# Side-chain swaps in a nanobody against an AsnC/Lrp ligand binding domain

The target is a transcription regulator AsnC/Lrp ligand binding domain-containing protein from a marine sediment metagenome.

Target sequence, possibly one domain of the protein: MRTAFLLLNMVLDYNKLYVEELWTRPEVKYAYNVHGAYDVVVKVECDSMEAVKDFIVKEIRTNPDLKSSLTMLVVTGFTVAR

Starting nanobody, numbered sequentially along the chain: QVQLQESGGGLVQAGGSLKLSCTASGLTSSITGMGWFRQIARKKREFVASIRFGDGRTNYLDSVKGRFIISRDDAKNTLYLQMNSLKPEDTAVYYCAAWEYYEGAYFFSYKIYWGQGTQVTVSS

The two are predicted to dock like this:
């Protein structure tokens, strides 16, 4: 299981429909519009690094509104429910 | 300030040929490749062909292999797409693109620059 965080800059500063579309993808664990240096933050989980790259190519880089992306690969970590 | 301008689109009969050109300005040393994408209506842009800077390695969409040839004139900063044996299915707006791509052990980064697009219409 491989986890990555995607930071996206978009031509439009806010695109609620794009974030909602991302939530329909099984690889996407969360997606948010955010303020700051990026417009969208996405967490993805896939079976392999190849699957992460494939998702990015097919679902992220094909969007004509994408200006840039930064994909950060998870080294270690866990979620704490409180 | 990367700027890309496509030309060479038009109307052509099936079986015909077109050569697209893309003049680039403002390319930095961070640009790692250029290529062509195409788009029908509001669908996602489809990768068509690319050329990697440095070693000149090319890559093609399977359905255009053997019919389309990507090439680059470094002296003129111009990218070409020779399109042969055109089919009605090749009808689309064709976009030139240039990108900065980095892949390391801990992160990937990607930034893409698009041209305005040029219409290619293939009649039956």
């Amino acid at each position: 299981m491989r986890t990555a965080f995607l930071l996206l800059n978009m031509v439009l500063d806010y695109n609620k429909l794009y974030v909602e579309e991302l939530w329909t993808r099984p690889e996407v664990k969360y997606a948010y519009n955010v303020h700051g240096a990026y417009d969208v933050v996405v967490k993805v989980e896939c079976d392999s690094m190849e699957a992460v790259k494939d998702f990015i190519v097919k679902e992220i880089r094909t969007n004509p509104d994408l200006k840039s992306s930064l994909t950060m690969l998870v080294v270690t970590g866990f979620t704490v429910a409180r | 300030q990367v700027q890309l301008q496509e030309s060479g689109g038009g109307l052509v009969q099936a079986g015909g040929s077109l050569k697209l050109s893309c003049t680039a300005s403002g390319l930095t040393s961070s640009i790692t490749g250029m290529g062509w994408f195409r788009q029908i209506a509001r669908k996602k842009r489809e990768f068509v062909a690319s050329i990697r800077f440095g070693d000149g390695r090319t890559n093609y969409l399977d359905s255009v292999k053997g019919r389309f040839i990507i090439s680059r004139d470094d002296a003129k900063n111009t990218l070409y797409l020779q399109m042969n044996s055109l089919k009605p299915e090749d009808t689309a707006v064709y976009y030139c693109a240039a990108w900065e791509y980095y892949e390391g052990a801990y992160f990937f980064s990607y930034k893409i620059y698009w041209g305005q697009g040029t219409q290619v219409t293939v009649s039956s």

All structures and binding outcomes here are computed predictions, with no affinity measurements behind them.

## Round 1: Y110G

Replacing the tyrosine at position 110 of the binder's CDR3 with glycine was predicted to destabilize the complex. Neither this variant nor the starting design could be placed reliably on the target, so contacts could not explain the difference. The starting design remained the current lead.

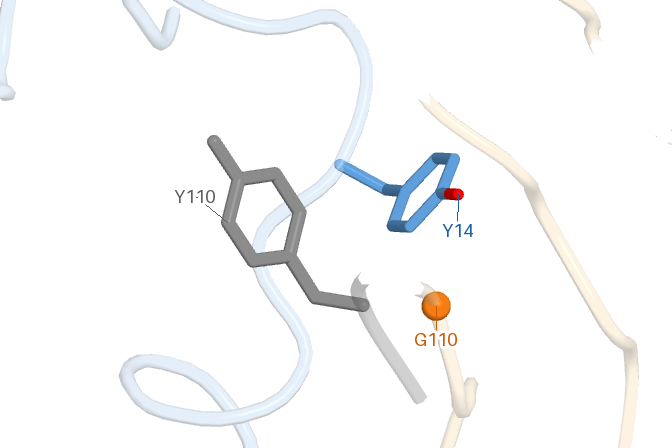
Y110G near target Y14, with the old binder laid onto the new pose, the old side chain in gray, the new one in orange and target residues in blue. Dashes in these pictures mark polar contacts in a single prediction; the text follows the consensus of the predictions, so the two can differ.

## Round 2: Y101E

With Y101E, also in CDR3, the modelled interaction got stronger. Where the tyrosine design had no dependable pose, the glutamate formed a salt bridge with R61 in a target loop. Pairing opposite charges plausibly helped fix the binder in one orientation. Y101E was carried forward.

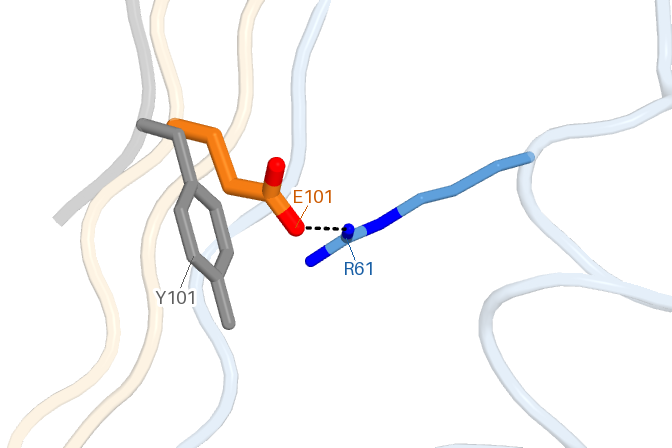
Y101E with target R61.

## Round 3: Y106L

The CDR3 swap Y106L left predicted binding about the same. Tyrosine and leucine both made a backbone-to-backbone hydrogen bond with L73 in a target strand, although binder E103 stopped packing against target K53. A main-chain bond can survive a change of side chain, which probably explains the tolerance. The current lead kept Y106.

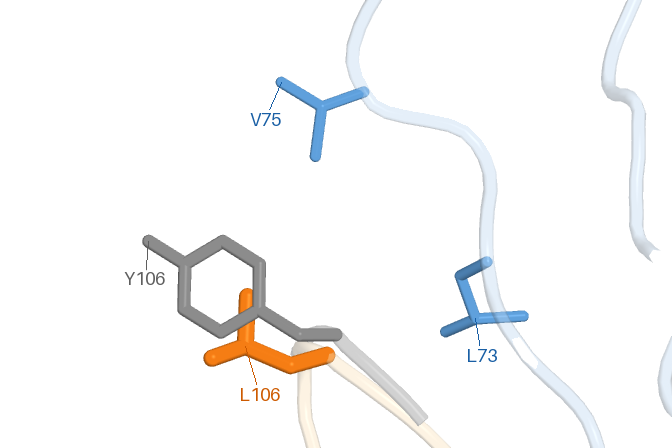
Y106L with target L73 and V75.

## Round 4: I112R

I112R, near the end of CDR3, was predicted to stabilize the complex. Isoleucine had offered only a main-chain hydrogen bond with target K67. Arginine kept it, packed against target L66 and added hydrogen bonds to the backbone of the target loop at R61, N63, P64 and L66. Its long side chain ends in a group rich in hydrogen-bond donors, well suited to a loop's carbonyl oxygens.

The framework contacts shifted too. Binder F37 and F47 settled against target P64 and T62, respectively, while binder K44 lost both a salt bridge with target E59 and a like-charge approach to target R25. I112R joined Y101E in the current lead.

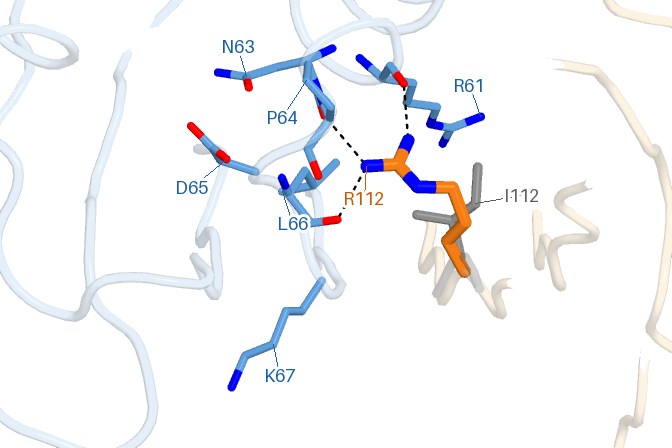
I112R with target R61, N63, P64, D65, L66 and K67.

## Round 5: F108L

The modelled interaction was essentially unchanged by F108L in CDR3. Phenylalanine had packed against target M49, K53, I56, T71 and L73. Leucine reached only K53 and T71, but preserved the backbone hydrogen bond with T71. Elsewhere, binder R112 gained packing on target P64 and binder F47 lost it on target T62. The ring's wider reach apparently brought little net benefit, and the swap was not kept.

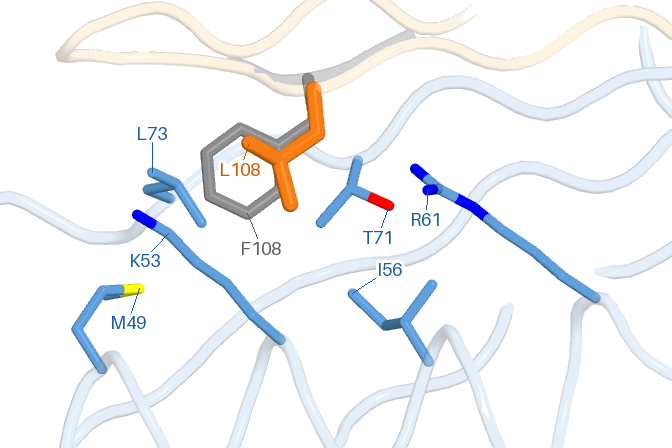
F108L with target M49, K53, I56, T71 and L73.

## Round 6: F107H

F107H made a far poorer predicted binder. In the current lead, this CDR3 phenylalanine lay against L70 of the target strand; with histidine, the binder no longer had a reliable pose. Histidine is aromatic but smaller and much more polar, so it probably made an unsuitable partner for the leucine. F107 stayed.

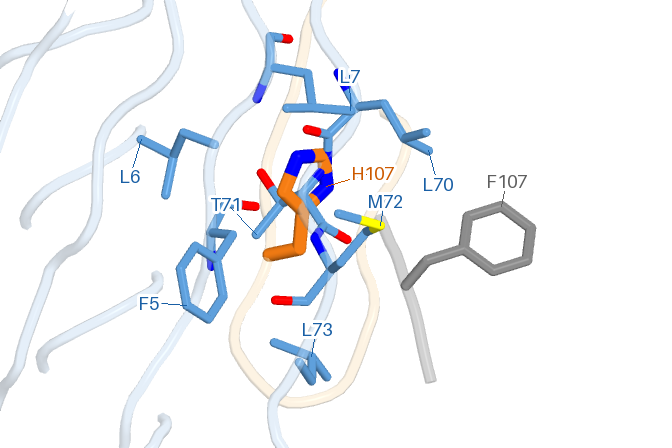
F107H laid onto the earlier design's pose, with target residues including L70, T71, M72 and L73.

## Round 7: R112L

The R112L variant was predicted to bind much worse. Leucine has no side-chain donors to replace arginine's hydrogen bonds to the target loop, and the model gave no trustworthy placement. Together with the earlier gain over isoleucine, this suggested that position 112 needed polar reach more than hydrophobic bulk. R112 was retained.

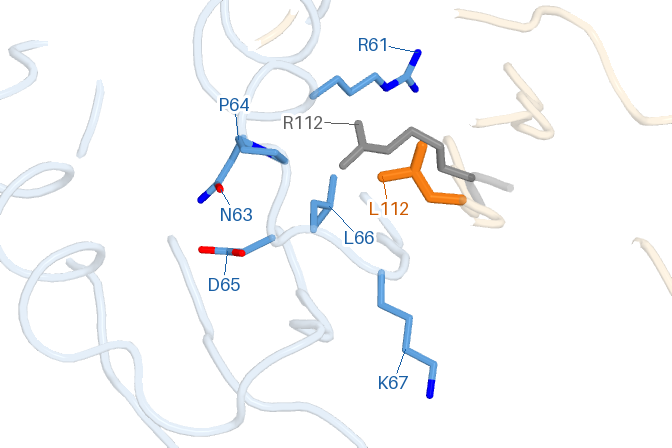
R112L with target R61, N63, P64, D65, L66 and K67.

## Round 8: F108I

Isoleucine at position 108 gave a better predicted binder. It kept the backbone hydrogen bond with target T71, but of phenylalanine's packing partners only K53 remained. Meanwhile, binder F37 gained contact with target T62, and binder Y110 with target S68.

Leucine, which is the same size, had brought no gain, so shape probably mattered. Isoleucine branches at its beta carbon and favors an extended backbone, which may have suited pairing with the target strand. F108I became part of the current lead.

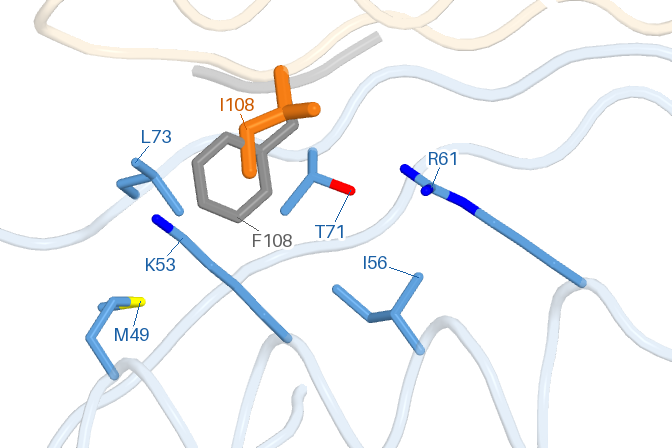
F108I with target M49, K53, I56, T71 and L73.

## Round 9: F107A

Trimming F107 to alanine weakened the modelled interaction. The ring's packing on target L70 gave way to glancing contact with L70, T71 and M72, and neighboring binder I108 lost its contact with target K53. Alanine was probably too small to cover the leucine, though it cost less than polar histidine had. The current lead kept its phenylalanine.

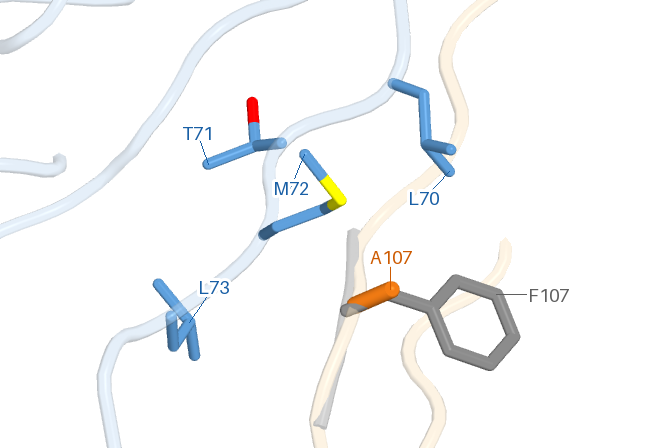
F107A with target L70, T71, M72 and L73.

## Round 10: E101W

E101W was predicted to destabilize the complex severely. The swap removed the carboxylate that had paired with target R61, and the pose became uncertain. Tryptophan can stack against arginine in other settings, but here a large neutral ring apparently could not substitute for the salt bridge. E101 stayed.

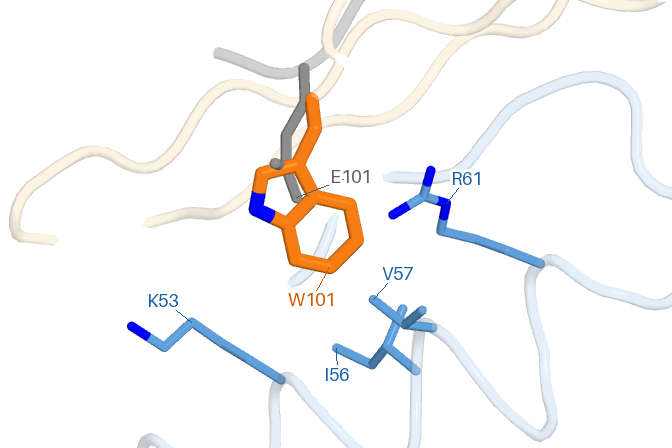
E101W with target K53, I56, V57 and R61.

## Round 11: E101Y

Restoring the original tyrosine with E101Y made the modelled interaction much weaker. Again the salt bridge to target R61 was lost, along with any reliable pose. Even with R112 and I108 in place, the design seemed to depend on the acidic side chain, and the current lead was unchanged.

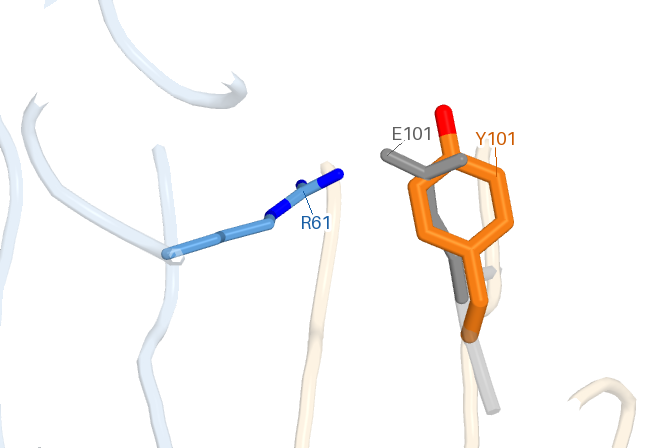
E101Y with target R61.

## Round 12: K111D

The charge reversal K111D in CDR3 gave a poorer predicted binder. Lysine had packed against target S68, whereas the shorter aspartate only grazed K67 and S68. Binder R112 also lost its hydrogen bond to the backbone of target P64. No salt bridge with target K67 appeared in return, a reminder that a nearby opposite charge does not guarantee a pairing. K111 was kept.

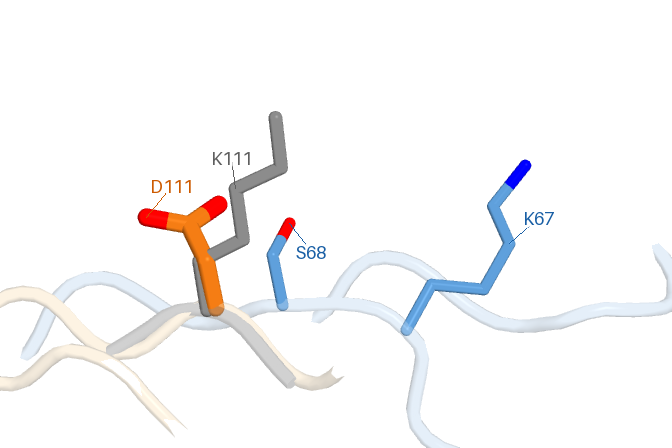
K111D with target K67 and S68.

## Round 13: Y106P

With proline at position 106, the nanobody was predicted to bind far worse. The backbone hydrogen bond with target L73 disappeared, and the proline made no lasting contact. The losses spread along the binder's CDR3: E103 gave up its salt bridge with target K53, I108 its packing on K53, and Y110 its packing on target S68.

Proline lacks an amide hydrogen and restricts the main chain. Since leucine had been tolerated, disruption of the backbone pairing was a likelier cause than loss of the aromatic ring. Y106 remained.

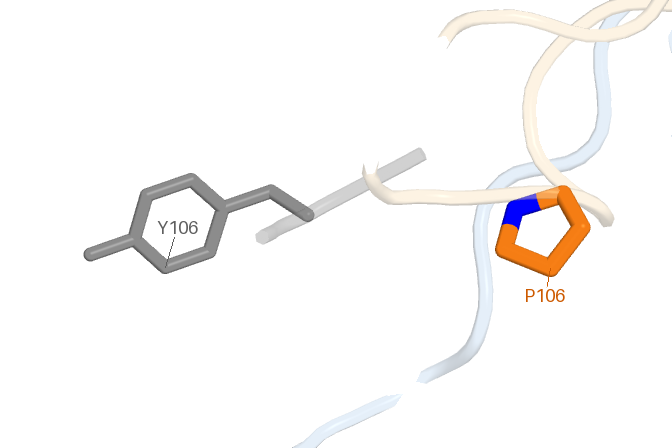
Y106P, with the old binder laid onto the new pose and no target residue close enough to draw.

## Round 14: I108R

The modelled interaction weakened sharply with I108R. Isoleucine had packed against target K53 and bonded to the backbone of T71, but the arginine variant could not be placed with confidence. A positive charge was probably unwelcome in a largely nonpolar site near target K53 and R61. The current lead retained I108.

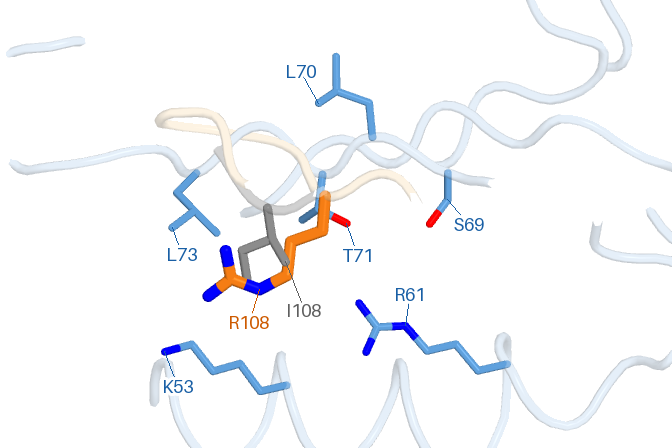
I108R laid onto the earlier design's pose, with target K53, R61, S69, L70, T71 and L73.

## Round 15: F107Y

F107Y was about as good a predicted binder as the current lead. Tyrosine packed on target L70 just as phenylalanine had. Set beside histidine and alanine, this suggested that the position favored a six-membered aromatic ring and could accommodate a hydroxyl at its tip. With no gain, the swap was not adopted.

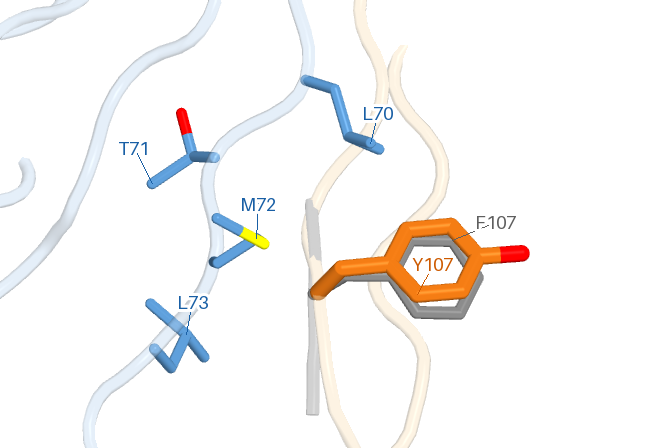
F107Y with target L70, T71, M72 and L73.

## Round 16: I108Y

I108Y was predicted to bind worse. Tyrosine preserved the backbone bond with target T71 and exchanged packing on K53 for packing on I56, T71 and L73. Binder E103 gained packing on K53, but the contacts of binder F37 with target T62 and binder Y110 with target S68 vanished.

Those were the contacts that had arrived with isoleucine. A ring at 108 touched more of the target locally, yet perhaps seated the rest of the binder less well. I108 stayed.

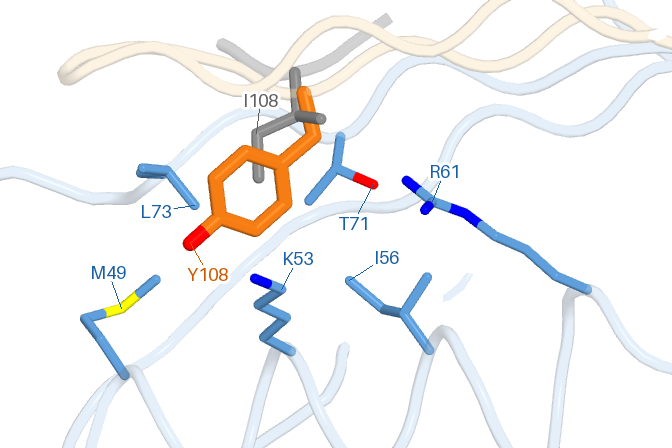
I108Y with target M49, K53, I56, T71 and L73.

## Round 17: W99E

The CDR3 swap W99E was predicted to stabilize the complex. Neither residue touched the target consistently, and the only contact change was the loss of binder R112's packing on target L66, so the contacts did not explain the gain. An effect on CDR3 shape or a longer-range attraction to target R61 was possible. W99E was carried forward.

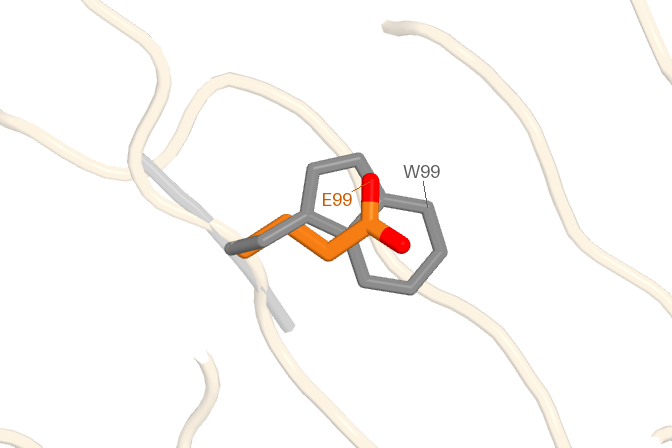
W99E, with no target residue close enough to draw.

## Round 18: Y102E

Placing another glutamate in CDR3 with Y102E made a poorer predicted binder. Position 102 had no persistent target contact before or after, leaving the cause unclear. Coming after W99E, the result showed that adding negative charge to this loop was not a general recipe. The current lead kept Y102.

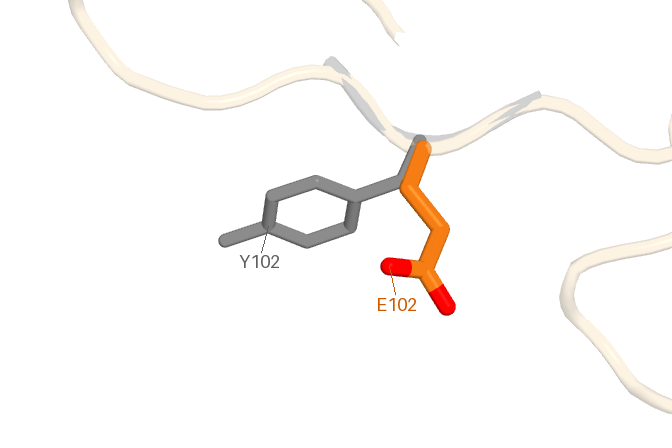
Y102E, with no target residue close enough to draw.

## Round 19: Y110Q

Y110Q strengthened the modelled interaction. Tyrosine had packed against target R61, L66 and S68 and made a main-chain hydrogen bond with S69. Glutamine gave up L66, kept the rest, and added hydrogen bonds to both the backbone and the side chain of S69. Its amide can donate and accept, which plausibly suited this polar spot and offered something that glycine, tried in the starting design, could not.

Elsewhere, binder R57 in CDR2 formed a salt bridge with target D54, and binder E99 and E101 packed against target R61, while binder K111 lost its packing on target S68. Y110Q was kept.

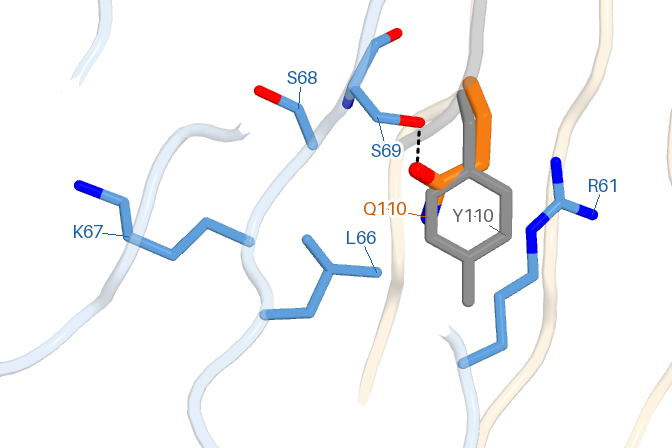
Y110Q with target R61, L66, K67, S68 and S69.

## The final design: W99E/Y101E/F108I/Y110Q/I112R

The best design overall carried these five CDR3 swaps. It was predicted to bind far better than the starting nanobody, and its interface was modelled with confidence.

Final sequence: QVQLQESGGGLVQAGGSLKLSCTASGLTSSITGMGWFRQIARKKREFVASIRFGDGRTNYLDSVKGRFIISRDDAKNTLYLQMNSLKPEDTAVYYCAAEEEYEGAYFISQKRYWGQGTQVTVSS

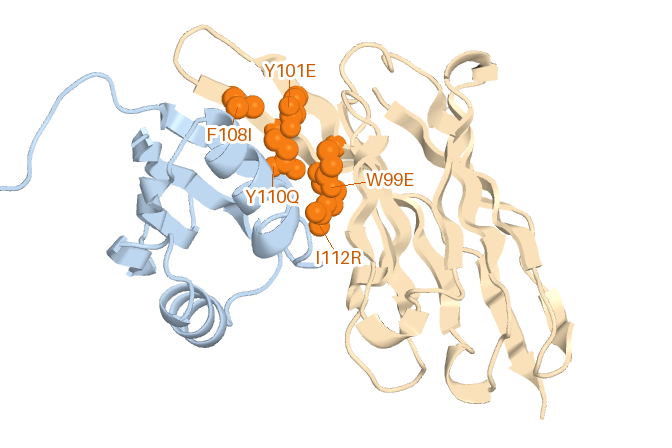
The whole final complex, with the target in pale blue, the binder in pale orange and the side chains that differ from the start as orange spheres.

## What this target wants from a binder

The predictions favored a CDR3 that ran alongside the target strand, with binder positions 106, 108, 110 and 112 hydrogen bonding through their backbones to target L73, T71, S69 and K67. Position 106 accepted tyrosine or leucine, while 107 did best with phenylalanine or tyrosine against target L70. Compact, beta-branched isoleucine was preferred at 108, and glutamine at 110, where it bonded to target S69.

Around the target loop, the models favored glutamate at binder position 101 to pair with R61 and arginine at 112 to bond to the loop's backbone. Glutamate at 99 also helped, for less certain reasons. Other binder residues completed the final interface, though none was itself varied: framework F37, R45, F47 and W114 covered target T62 and P64, while E103 and R57 made salt bridges with K53 and D54 on a target helix.

The predictions argued most strongly against aromatic residues at binder position 101, proline at 106, histidine at 107, arginine at 108 and leucine at 112. Smaller penalties came with glutamate at 102, alanine at 107, tyrosine at 108, aspartate at 111 and, in the uncertainly placed starting design, glycine at 110. Overall, they favored intact backbone pairing and well-placed polar partners over added bulk or charge alone.